Q: A tryptophan sits beside a phenylalanine in a loop of the target, molybdopterin molybdotransferase from Paracoccaceae. What does the surrounding site want from a 93-residue minibinder?

Target: MQFDNILIVDWSGGNDRGKSPKKDAIWSTLIDGSTPVKPIYHRNRQVVEAYLHALCTEILAKNQTLLAGFDFPFGYPGTFAAQITGSENPLALWDHYAAHLTDTPTQNNRFALANQLNQLFPGIGPFWFNATKQTLPHLPHKGTARTNHGLPEKRLSETMAKGAFTCWQLGGAGAVGSQAITGMASLSRLRAAFPTQIAVWPFAPLTKPITLVEVWPSLYAPEIRAAQHLDEIKDAAQTRITAQIIAAAQSGGTLATHLAAPPAIAQKTEGWILGLPCPIHLGKNT

Starting binder: SSETFEEQIVDLMQDFNQENGIDIYTDGFEEVDPNTEEPVKVYPKERNGKDVMGVGVYYENFDGDRVRTELSIPTKEYAEKFAEKFKELAAAN

A: The answers rest on computed structures and outcomes, with nothing measured experimentally.

Q: So if the binder takes phenylalanine in place of Ile9 and valine in place of Thr26, does predicted binding go down?

A: No, it goes up, making this candidate the running best. The start has no reliable pose, but now Phe9, in the first helix, meets target Ala173, and Val26, in the first strand, meets target Trp128 and Gln169. Added nonpolar packing may help, though neither mutation can be credited alone.

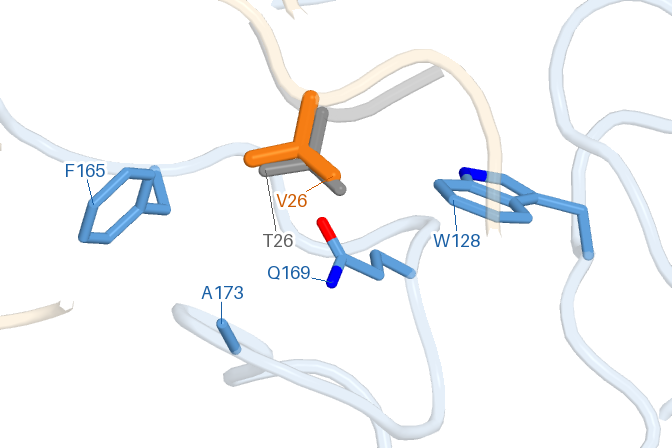
Valine in place of Thr26 near target Trp128 and Gln169, with the old side chain gray, the new orange and target residues blue. Throughout, dashed lines are the polar contacts of just the one model drawn; the discussion ignores those that don't recur across predictions.

Q: Do glutamine in place of Ser2 and leucine in place of Phe9 leave binding intact?

A: No, they impair predicted binding. Loop position 2 stays marginal, and Leu9 still reaches target Ala173. The contacts offer no clear explanation.

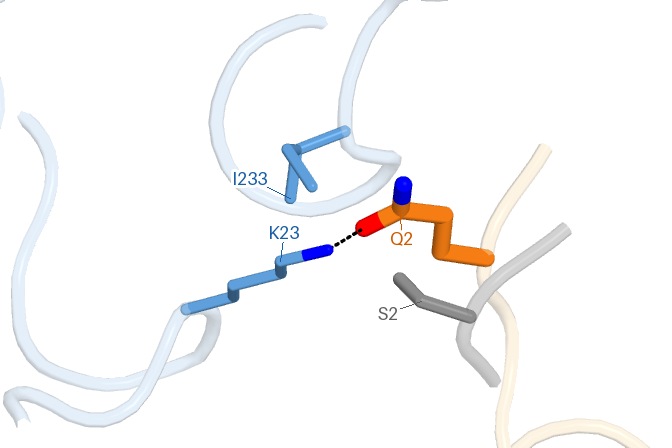
Glutamine in place of Ser2, near target Lys23 and Ile233.

Q: Do glutamate in place of Asp15 and arginine in place of Lys87 tighten or loosen the modelled complex?

A: Neither appreciably, so they are not kept. The longer Glu15 turns a glancing contact with target Arg225 into a salt bridge, without evident benefit. Position 87, in the second helix, has no lasting target contact either way.

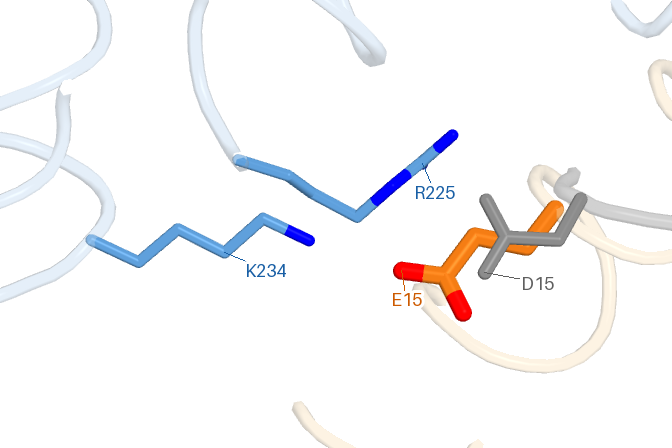
Glutamate in place of Asp15, near target Arg225 and Lys234.

Q: Consider methionine in place of Val10. Does it raise, lower or preserve predicted binding?

A: Lowers it. Val10 nestles against target Ala173 and Gly174, whereas the methionine candidate cannot be placed reliably. A longer side chain probably lacks room between helix and loop.

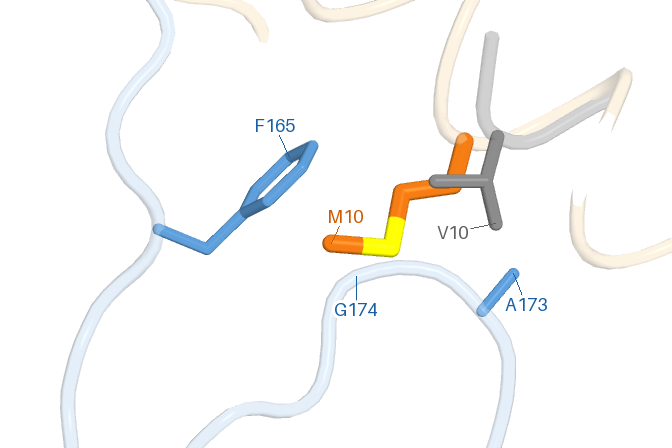
Methionine in place of Val10, near target Ala173 and Gly174.

Q: With tyrosine in place of Ile22 and valine in place of Gly28, does predicted binding go down?

A: Yes, it drops, and the pose becomes uncertain. Loop residue Ile22 has no persistent contact, while strand residue Gly28 grazes target Trp128. Added bulk may interfere at either position.

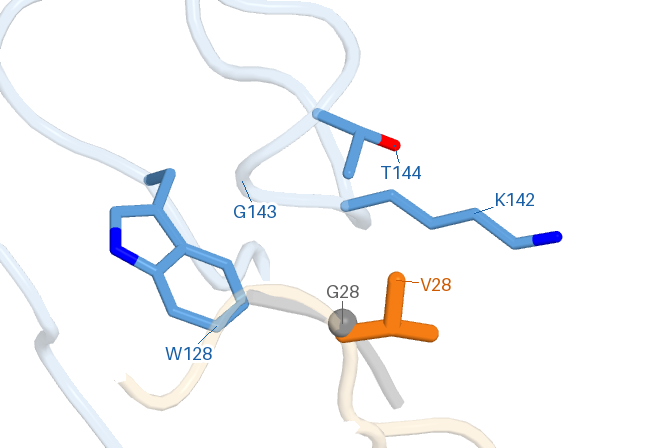
Valine in place of Gly28, near target Trp128 and Gly143.

Q: Do tyrosine in place of Asp15 and tryptophan in place of Asp23 leave binding intact?

A: No, predicted binding suffers badly, with no dependable pose. Asp15 only brushes target Arg225, but loop residue Asp23 forms a salt bridge with target Lys154. Losing that charge pair is a plausible cause.

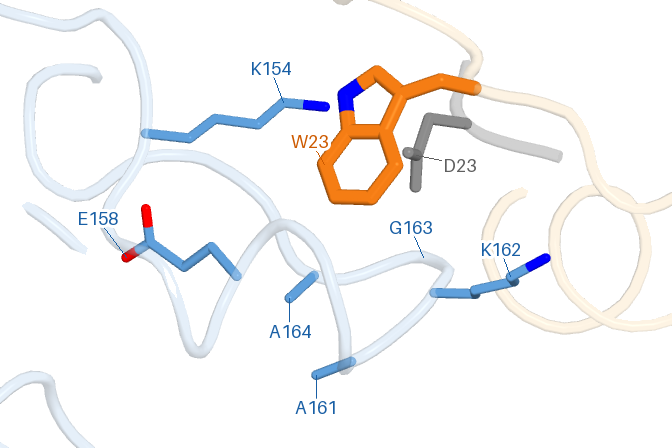
Tryptophan in place of Asp23, near target Lys154 and Lys162.

Q: Do tryptophan in place of Gln14 and alanine in place of Ile22 tighten or loosen the modelled complex?

A: They loosen it greatly, leaving no trustworthy pose. Helical Gln14 lies against target Phe165, where tryptophan may be too large. Trimming Ile22 could also disturb the binder's own fold.

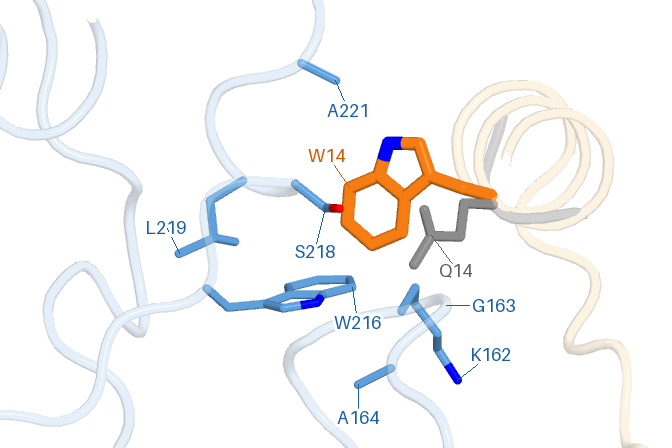
Tryptophan in place of Gln14, overlaid on the earlier pose near target Gly163, Trp216 and Ser218.

Q: Consider glutamate in place of Phe29. Does it raise, lower or preserve predicted binding?

A: Raises it greatly, giving a new running best. Either side chain at this strand position touches target Phe129, but elsewhere Glu6 now meets target Ala173 and Phe62 meets target Asp24. The binder may seat better overall, though the contacts do not fully explain so large a gain.

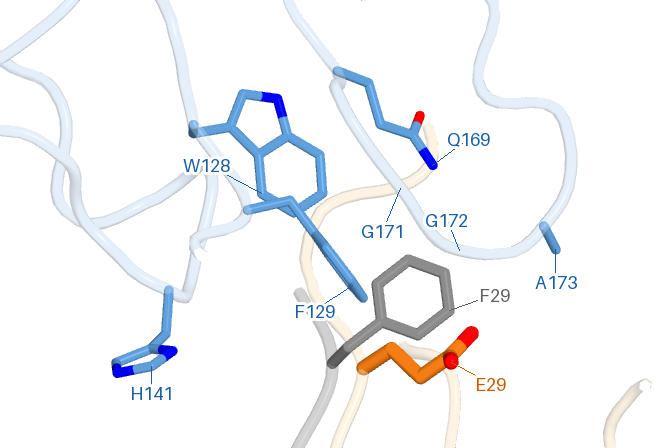
Glutamate in place of Phe29, near target Trp128 and Phe129.

Q: With leucine in place of Val10 and aspartate in place of Ile22, does predicted binding go down?

A: Yes, sharply, and no convincing pose remains. In the running best, Val10 fits against target Phe165, Ala173 and Gly174, while Ile22 skims target Lys162. Crowding at position 10 would match the methionine result, but aspartate may contribute.

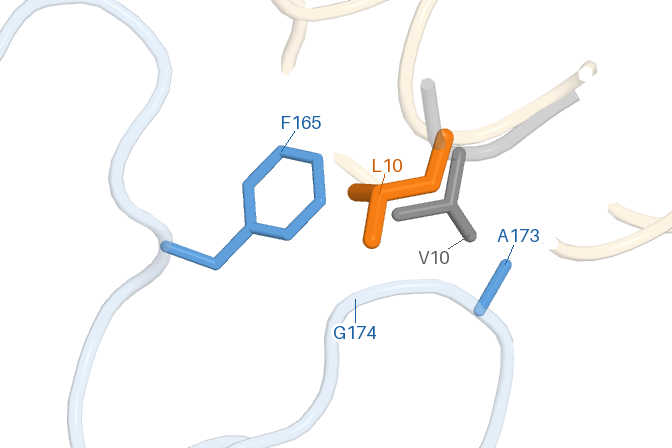
Leucine in place of Val10, near target Phe165, Ala173 and Gly174.

Q: Does threonine in place of Asp27 leave binding intact?

A: No, it impairs predicted binding. The strand keeps its backbone hydrogen bond to target Gly143 and adds one to target Thr144, yet Glu6 loses target Ala173. The missing negative charge might matter, but the contacts leave the cause unclear.

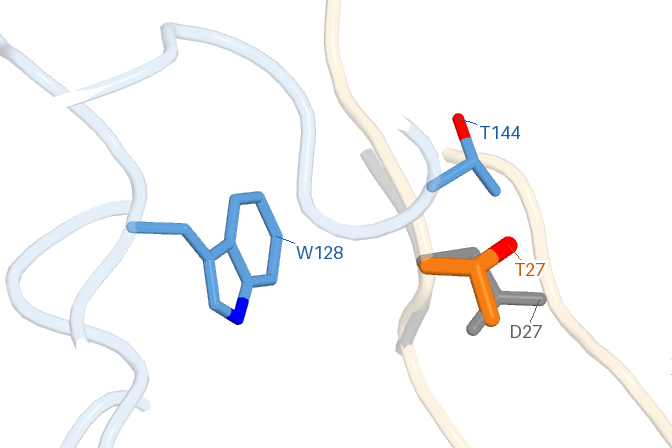
Threonine in place of Asp27, near target Trp128 and Thr144.

Q: Do glutamate in place of Asp15 and arginine in place of Tyr25 tighten or loosen the modelled complex?

A: Neither to speak of, so the running best stands. Both acids at position 15 pair with target Arg225. Arg25 trades tyrosine's packing against target Lys154 and Thr166 for a salt bridge with target Glu153, close to the like-charged target Arg146. Asp23 and Arg47 each lose a salt bridge, so gains and losses may cancel.

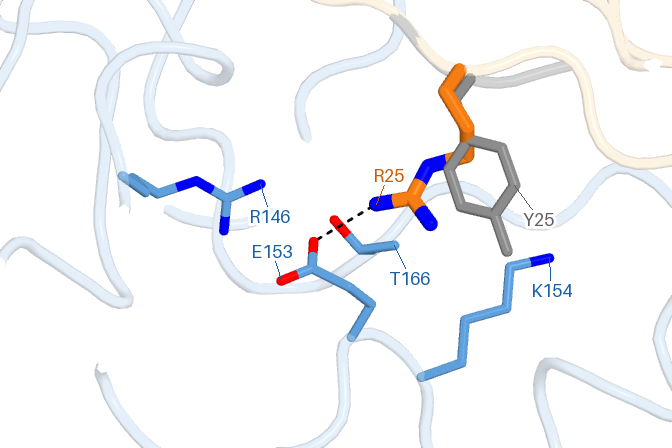
Arginine in place of Tyr25, near target Arg146, Glu153 and Lys154.

Q: Consider leucine in place of Phe9 with lysine in place of Arg47. Do they raise, lower or preserve predicted binding?

A: Lower it steeply. Leu9 scarcely reaches target Ala173, Val10 loses target Phe165, and Lys47, in the second strand, lacks arginine's salt bridge to target Glu153. Either mutation could be responsible.

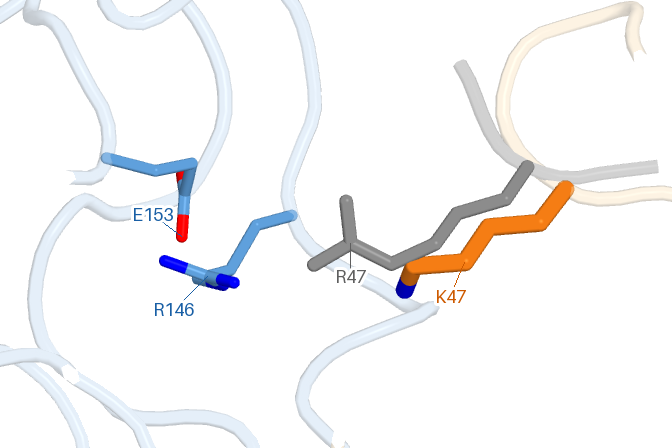
Lysine in place of Arg47, near target Arg146 and Glu153.

Q: With methionine in place of Asn17, does predicted binding go down?

A: No, it rises, and this becomes the running best. Helical Met17 keeps the contact with target Gly163 and also reaches target Phe165, whose ring probably suits a flexible nonpolar neighbour.

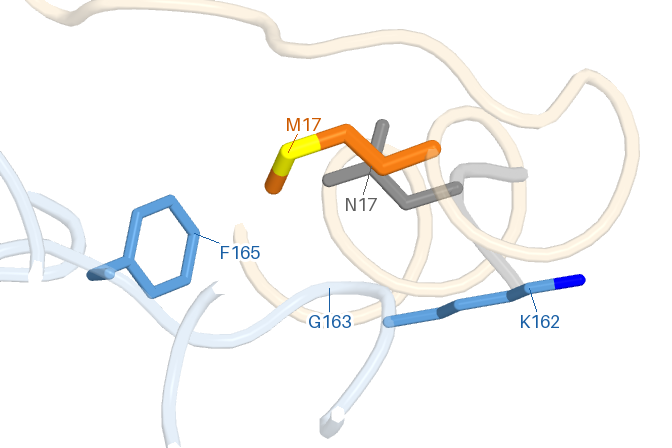
Methionine in place of Asn17, near target Gly163 and Phe165.

Q: Do aspartate in place of Met17 and tyrosine in place of Phe62 leave binding intact?

A: Yes, predicted binding improves, and both are kept. Asp17 gives up target Phe165 for target Lys162, where its charge may help, although Gln14 loses a hydrogen bond to target Gly163. Loop residue Tyr62 retains target Lys23 and adds target Ser20. The two contributions cannot be separated.

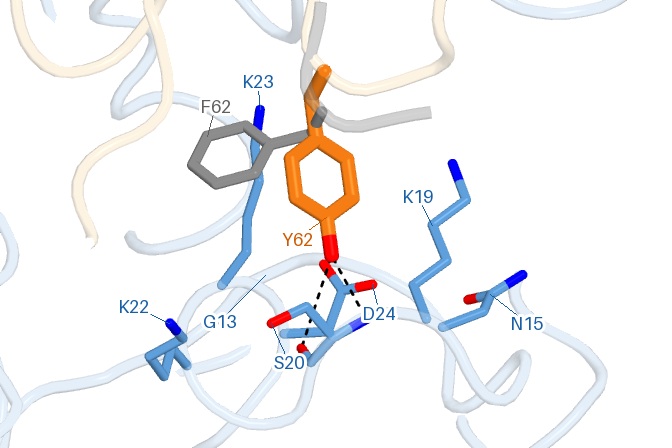
Tyrosine in place of Phe62, near target Ser20 and Lys23.

Q: Which candidate is best overall?

A: This one, carrying Phe9, Asp17, Val26, Glu29 and Tyr62. It ranks far above the start, with a confidently predicted interface.

Final binder: SSETFEEQFVDLMQDFDQENGIDIYVDGEEEVDPNTEEPVKVYPKERNGKDVMGVGVYYENYDGDRVRTELSIPTKEYAEKFAEKFKELAAAN

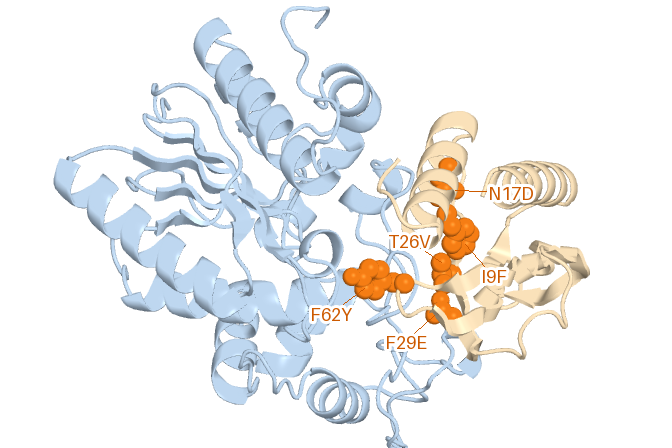
The final complex, with the target pale blue, the binder pale orange and side chains that differ from the start as orange spheres.

Q: What does this target want from a binder?

A: The predictions favor nonpolar packing on its loops: aromatic Phe9 and compact Val10 at target Ala173, and Val26 against target Trp128 and Phe165. They prefer glutamate to phenylalanine at position 29, and aspartate to threonine at 27, whose backbone bonds to target Gly143. Around these lie complementary charges, with Asp23 pairing with target Lys154 and Lys162, an acid at 15 with target Arg225, and Arg47 with target Glu153. Asp17 and Tyr62 are favored together.

The predictions argue against a longer side chain at position 10. Less certainly, since these mutations come in pairs, they also disfavor leucine at 9, bulk at 14 or 28, and replacing Ile22, Asp23 or Arg47.